# Interface mutations in a minibinder for a mycobacterial WXG100 protein

The target was a WXG100 family type VII secretion target from Mycobacterium.

Target sequence: MSSIKLTPEQLRAEQRIALNNIERVQAIAASIANKAQGIVGSWDGPARIAAQKSIAEIADGLNKVSTNQIVIADWLGKLASERQDIV

Starting minibinder: SDDKEDKLKEVEEAFKNVDDKIDAIEKKAKKKTKNKYDLDVLIKTFRETAKKVKDDLVDAVKDDPSAFTPDDIELLGALVLEAVIEVIKVFVN

The predicted pose of the binder on its target:
């Protein structure tokens, strides 16, 4: 007899990992945004516009990473609750 | 003129270097990761981000090649790489 399903406890442990990843990615995003502010201040005209656009693309990429982990964390929490309710 | 073509070559070279470093990071991370799906999503996301930044710089250089120094181009490439490196640390370690 074997079990191939994670327990509610195991699912919540995986959820905590995903939540921690979100927090750490968001801290990275804040750090990069802070560095990027120095770049924008030193550029003029079309260069400034392109730099702002590039910084937004980087921020969007980081946001996609954290959003993916948010979806995973939510799914893990829902699955854990469903399995906790089964008798 | 020569300035536009030289600046476009600098953008191409800087972002080829970014892509090469992403390749190296991916290869190393694949040996360590317990979750290859998350790693593949991360790498795809950052390759797309790098391409968008490169394309934005290409467009800007075509409009005004004197707007950027080589240091400016390298700085934006370095920001992309910093994002890749720091996020990979989260998911591999």
């Amino acid at each position: 007899m074997s079990s191939i399903k994670l327990t509610p406890e195991q699912l919540r442990a995986e959820q905590r990992i995903a939540l921690n990843n979100i927090e750490r990615v968001q801290a990275i995003a804040a750090s990069i945004a802070n560095k990027a502010q120095g770049i924008v201040g030193s550029w003029d005209g079309p260069a400034r516009i392109a730099a702002q656009k590039s910084i937004a693309e980087i921020a969007d990429g980081l946001n996609k990473v954290s959003t993916n982990q948010i979806v995973i964390a939510d799914w893990l929490g829902k699955l854990a609750s469903e399995r906790q309710d089964i008798v | 003129s020569d300035d536009k073509e030289d600046k476009l070559k600098e953008v191409e070279e800087a972002f080829k270097n970014v892509d090469d470093k992403i390749d190296a990071i991916e290869k190393k991370a694949k040996k360590k990761t317990k979750n290859k799906y998350d790693l593949d999503v991360l790498i795809k996301t950052f390759r797309e981000t790098a391409k968008k930044v490169k394309d934005d710089l290409v467009d800007a250089v075509k409009d005004d090649p004197s707007a950027f120094t080589p240091d400016d181009i390298e700085l934006l490439g370095a920001l992309v790489l910093e994002a890749v490196i720091e996020v990979i640390k989260v998911f591999v370690n």

All structures and changes in binding were predicted by computer, not measured in the laboratory.

## The surface near the target's Ser54 and the end of the binder's third helix

The first round introduced Val53Arg/Ala67Leu/Asp72Leu. The binder's Val53 had rested against the target's Ser54, its Ala67 against Ala47, and its Asp72 had hydrogen-bonded to Trp43. These mutations were expected to hurt binding severely. No reliable complex emerged, leaving the cause unclear.

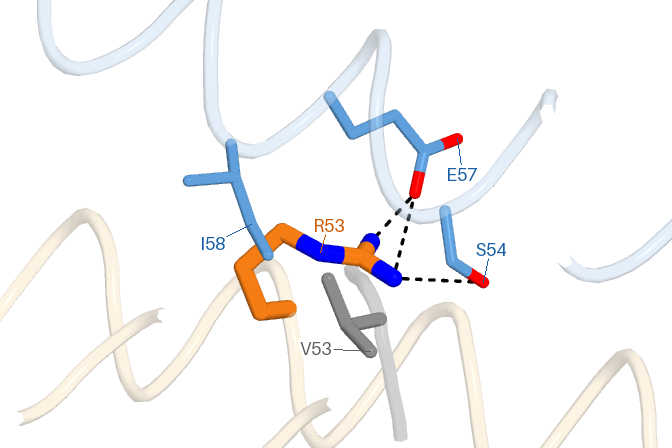
Val53Arg near Ser54, Glu57 and Ile58, with the old side chain gray, the new one orange and target residues blue. Throughout, dashed lines are the polar contacts of just the one model drawn; the text counts only contacts that most of the models share.

Val53Thr/Phe91Ile paired the position facing Ser54 with a third-helix ring that touched the target's Asn21, Val25, Val65 and Gln69. The pair was expected to hurt. Thr53 still met Ser54, but Ile91 missed Val65. Either a more polar residue 53 or a shorter residue 91 could have weakened the packing.

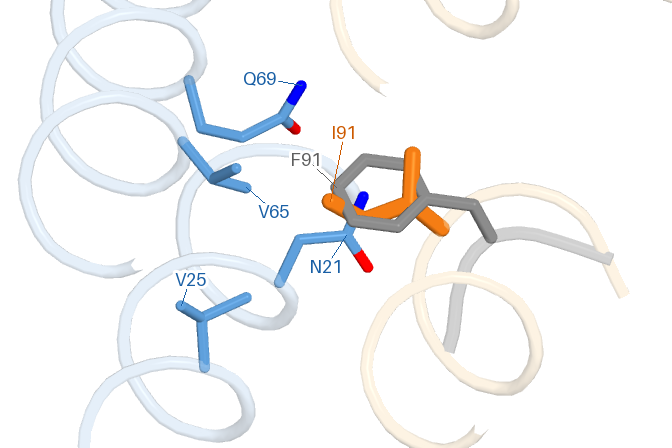
Phe91Ile with the target's Asn21, Val25, Val65 and Gln69.

Phe46Leu/Ala83Trp/Val87Tyr altered a hydrophobic patch, where the binder's Phe46 met the target's Leu62 and Val65, Ala83 met Leu62, and Val87 met Val25 and Ile28. A large loss of binding was predicted, and the complex could not be placed with confidence. Large rings replacing small side chains may have crowded the interface.

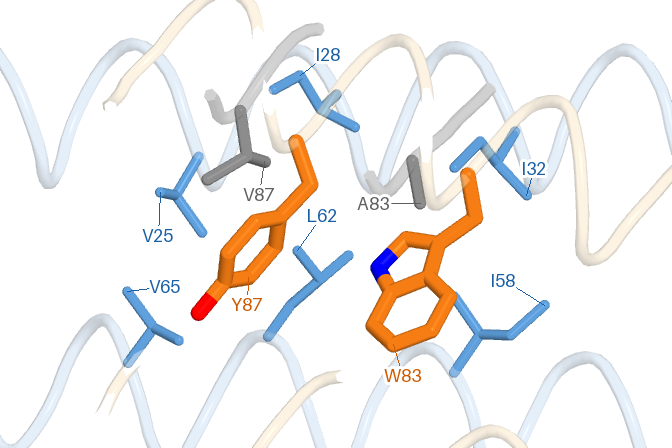
Val87Tyr/Ala83Trp among the target's Val25, Ile28, Ile32, Ile58, Leu62 and Val65.

Val53His/Phe68Tyr changed the Ser54 contact together with a binder loop residue lying against the target's Trp43, Ala47 and Ala50. This was expected to hurt badly. No dependable arrangement was found, though both mutations added bulk and polarity, which these sites may not accommodate.

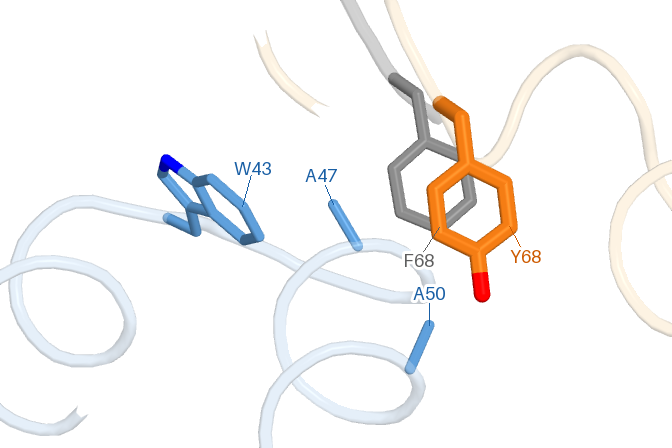
Phe68Tyr beside the target's Trp43, Ala47 and Ala50.

In Val53Phe/Leu79Ser, the residue facing Ser54 grew, while a binder leucine touching the target's Ala36 and Ile39 shrank. The expected harm was large. The binder shifted, with Phe53 reaching the target's Trp43, Ala50, Ala51 and Ser54, and Ser79 only grazing Ile32 and Ile39. The ring may have displaced the binder, or serine may have left a hydrophobic gap.

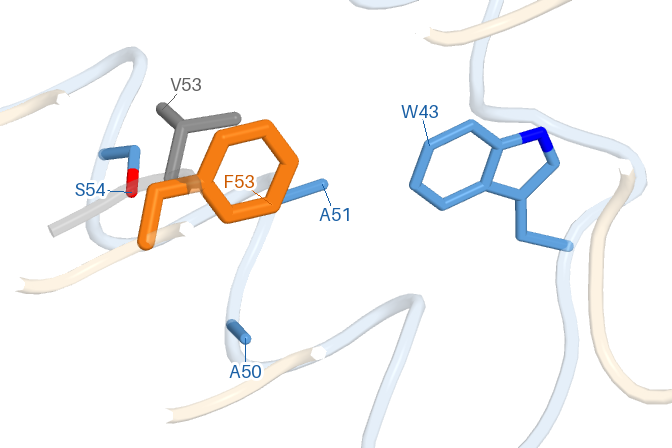
Val53Phe with the target's Trp43, Ala50, Ala51 and Ser54, the old binder superimposed on the new pose.

Leu79Ala/Glu82Lys/Val87Tyr ran along the third helix. Leu79 and Val87 made the hydrophobic contacts already described, and Glu82 touched the target's Ile32 and formed a salt bridge with Lys35. The combination was expected to hurt greatly and gave no trustworthy complex. Repulsion from Lys35 was plausible, as was disturbed packing on either side.

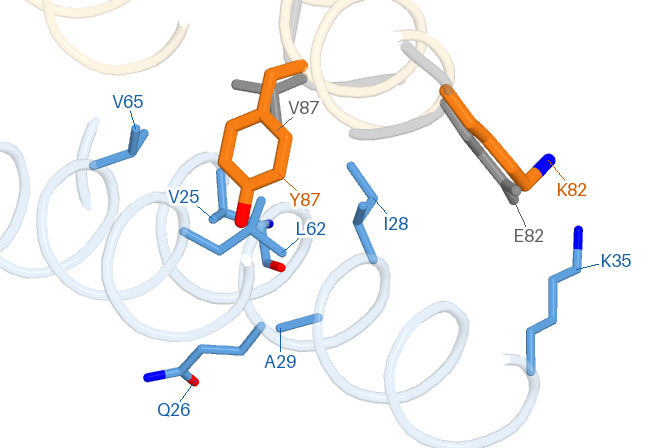
Val87Tyr/Glu82Lys overlaid on the earlier pose, near the target's Val25, Ile28, Lys35, Leu62 and Val65.

## The edge near the target's Gln69 and the hydrophobic centre

Asp38Leu/Phe91Tyr replaced a second-helix aspartate that skimmed the target's Asn68, Gln69 and Ile72, along with the ring spanning Asn21, Val25, Val65 and Gln69. Predicted binding was essentially unchanged, and the starting design remained the running best. Leu38 only brushed Gln69, while Tyr91 kept the old contacts except Val65. Since Ile91 had also lost Val65, that loss alone seemed a poor explanation for the second round.

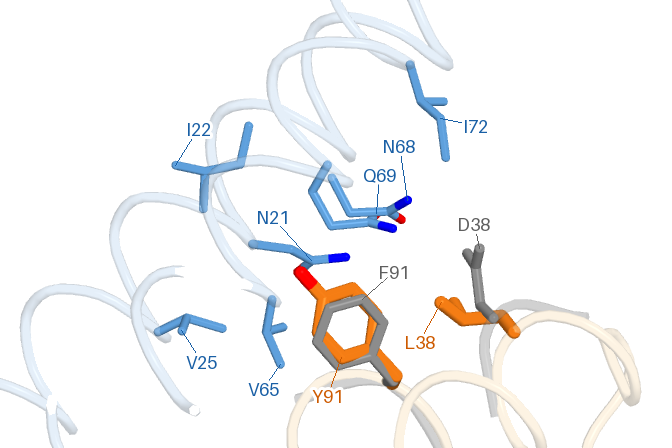
Phe91Tyr/Asp38Leu near the target's Asn21, Val25, Val65, Asn68, Gln69 and Ile72.

Asp38Phe/Phe68Leu/Ala83Ile combined that peripheral aspartate with the loop ring beside the target's Trp43 and the alanine facing Leu62. The set was expected to hurt considerably. Phe38 reached the target's Val65 and Gln69, Leu68 retained only Ala47, and Ile83 met Ile32, Ile58 and Leu62. The binder's Asp72 lost its hydrogen bond. Despite its added contacts, isoleucine may have wedged the helices apart.

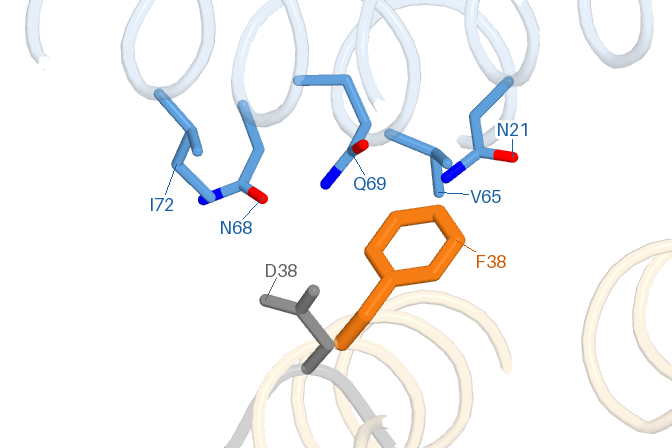
Asp38Phe with the target's Asn21, Val65, Asn68, Gln69 and Ile72.

Phe68Val/Leu79Tyr/Phe91Leu shrank the binder rings near the target's Trp43 and Val25 and enlarged the residue against Ala36 and Ile39. Here the expected damage was severe. Without a credible structure, lost packing could not be distinguished from crowding by tyrosine.

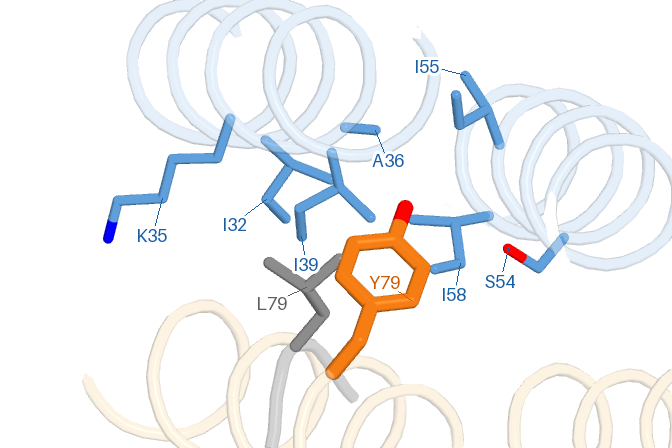
Leu79Tyr among the target's Ile32, Lys35, Ala36, Ile39 and Ile58.

Asp38His/Ala83Lys/Lys89Arg involved the edge aspartate, the alanine against the target's Leu62, and a lysine just reaching Arg24. These mutations were expected to hurt heavily. His38 met the target's Ile72, and Arg89 stayed marginal. Lys83 hydrogen-bonded to the target's Ser31 but lay among Ile28, Ile32 and Ile58, while the binder's Leu75 and Leu79 lost Ile39. A long, charged side chain probably suited this nonpolar site poorly.

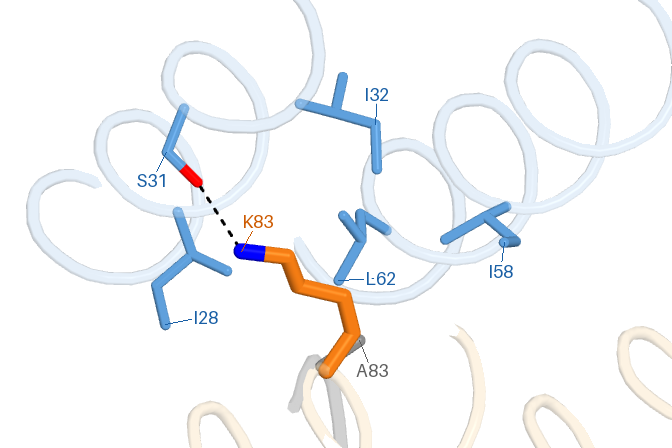
Ala83Lys with the target's Ile28, Ser31, Ile32, Ile58 and Leu62.

## The binder's second helix and the following loop

Thr45Ile/Asp56Asn changed a threonine against the target's Gly61 and an aspartate that formed a salt bridge with Lys53 but sat near the like-charged Glu57. The pair was expected to help and became the running best. Ile45 covered the target's Gly61, Lys64 and Val65. Asn56 gave up the salt bridge, but still touched Lys53 and hydrogen-bonded to Ser54. The binder's Asp38 also gained a hydrogen bond to Gln69. Broader hydrophobic packing, relief of repulsion, or both could explain the gain.

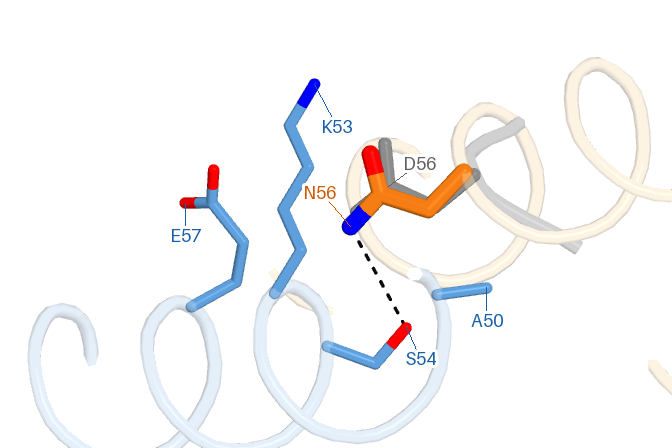
Asp56Asn beside the target's Ala50, Lys53, Ser54 and Glu57.

On this background, Phe46Asn/Phe68Arg replaced rings touching the target's Leu62 and Val65, and its Ala47, respectively. Binding was expected to suffer greatly. Asn46 made no lasting contact, and Arg68 merely skimmed the target's Trp43 and Ala47. Polar side chains probably could not replace the lost nonpolar surface.

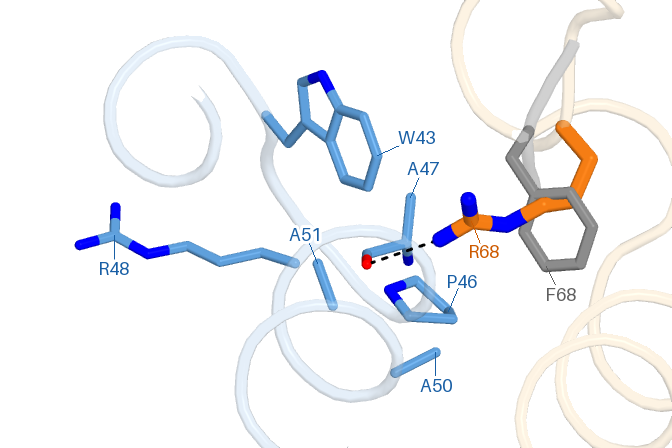
Phe68Arg near the target's Trp43, Pro46, Ala47, Arg48 and Ala50.

Asp63Ala/Asp64Glu/Asp72Gln followed. The binder's Asp63 had no stable contact, Asp64 grazed the target's Pro46, and Asp72 hydrogen-bonded to Trp43. The mutations were expected to help, and they joined the running best. Ala63 stayed out of contact, while Glu64, Ala67 and Phe68 settled against the target's Pro46. Gln72 lay against Trp43 without the hydrogen bond. A better-seated loop or reduced negative charge may have contributed, though no mutation was tested alone.

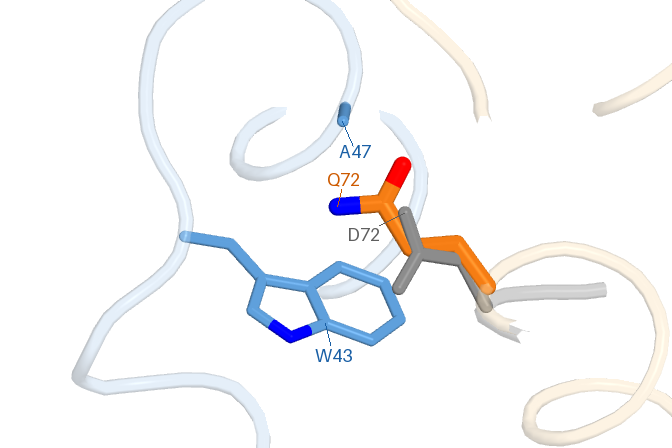
Asp72Gln with the target's Trp43 and Ala47.

Thr49Val/Phe68Leu altered the threonine against the target's Ile58 and the ring now covering Pro46, Ala47 and Ala50. It was expected to make little difference and was not kept. Val49, similar in shape to threonine, still met Ile58, while Leu68 retained only Ala47. Leucine thus appeared tolerable here, suggesting that the large loss with Asp38Phe/Phe68Leu/Ala83Ile arose from the other mutations or the earlier background.

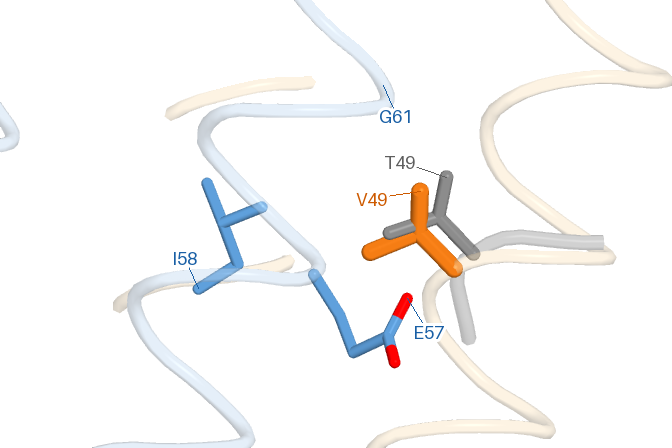
Thr49Val beside the target's Glu57, Ile58 and Gly61.

## The interface margin and the surface beside the target's Trp43

Asp38Thr/Asp40Asn replaced the aspartate bonded to the target's Gln69 and another with no persistent contact. The pair was expected neither to help nor to hurt, so the running best stood. Thr38 lightly touched the target's Gln69 and Ile72, and Asn40 remained uninvolved. The hydrogen bond to Gln69 therefore seemed dispensable.

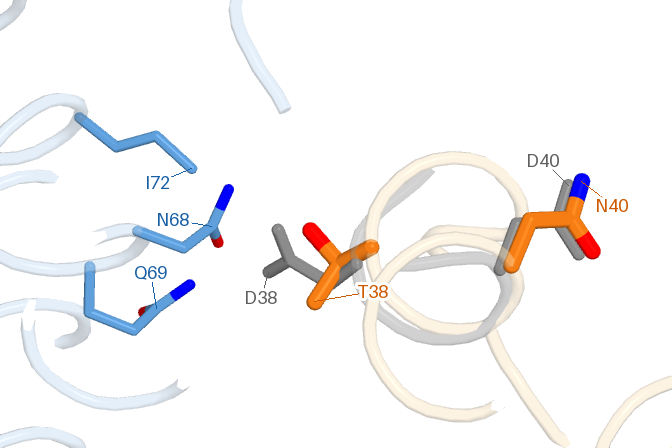
Asp38Thr/Asp40Asn with the target's Asn68, Gln69 and Ile72.

Asp38Thr/Thr49Val/Leu76Met revisited the contacts with the target's Gln69 and Ile58 and changed a leucine against Trp43 and Ala51. Predicted binding stayed about level, and the mutations were not retained. Thr38 was again marginal, Val49 kept Ile58, and Met76 preserved leucine's contacts, as might be expected of a flexible hydrophobic residue of similar size.

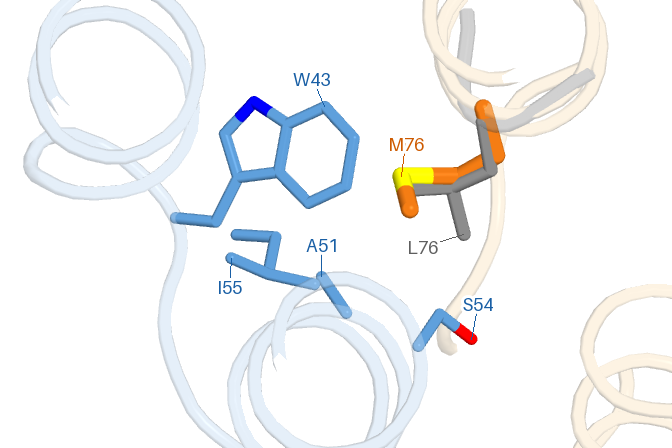
Leu76Met with the target's Trp43, Ala51, Ser54 and Ile55.

## The complete interface

The best design overall carried Thr45Ile/Asp56Asn/Asp63Ala/Asp64Glu/Asp72Gln. It was predicted to bind far better than the starting design, with a confidently modelled interface.

Final sequence: SDDKEDKLKEVEEAFKNVDDKIDAIEKKAKKKTKNKYDLDVLIKIFRETAKKVKDNLVDAVKAEPSAFTPDQIELLGALVLEAVIEVIKVFVN

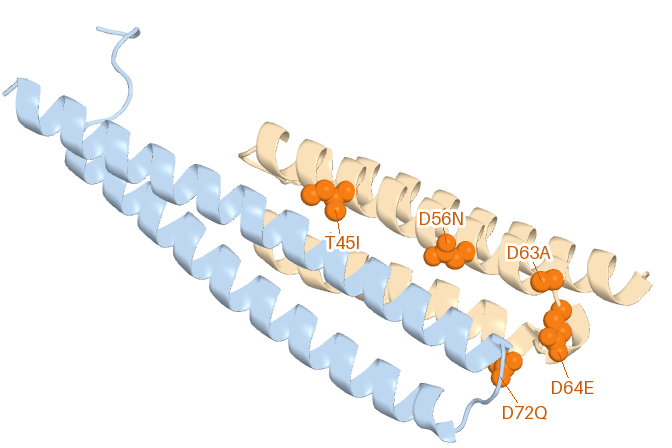
The final complex, with the target pale blue, the binder pale orange and side chains differing from the start as orange spheres.

The predictions favored a close-fitting, mostly hydrophobic face. On the binder's second helix, Leu42, Ile45, Phe46 and threonine or valine at 49 covered the target's surface from Ile58 to Val65. On the third, leucine or methionine at 76 met the target's Trp43, Leu79 met Ala36, and an aromatic residue at 91 met Val25. Compact, nonpolar Val53, Ala83 and Val87 were preferred, as was the Glu82 salt bridge to the target's Lys35. Neutral amides at binder positions 56 and 72 accompanied the gains, with Glu64 and a hydrophobic residue at 68 near the target's Pro46 and Ala47. Position 38 tolerated aspartate, threonine or leucine.

The predictions disfavored larger side chains at binder positions 53, 83 and 87, much smaller or bulkier ones at 79, polar replacements at 46 and 68, and a positive charge at 82. Because every round combined mutations, each of these preferences remained an inference.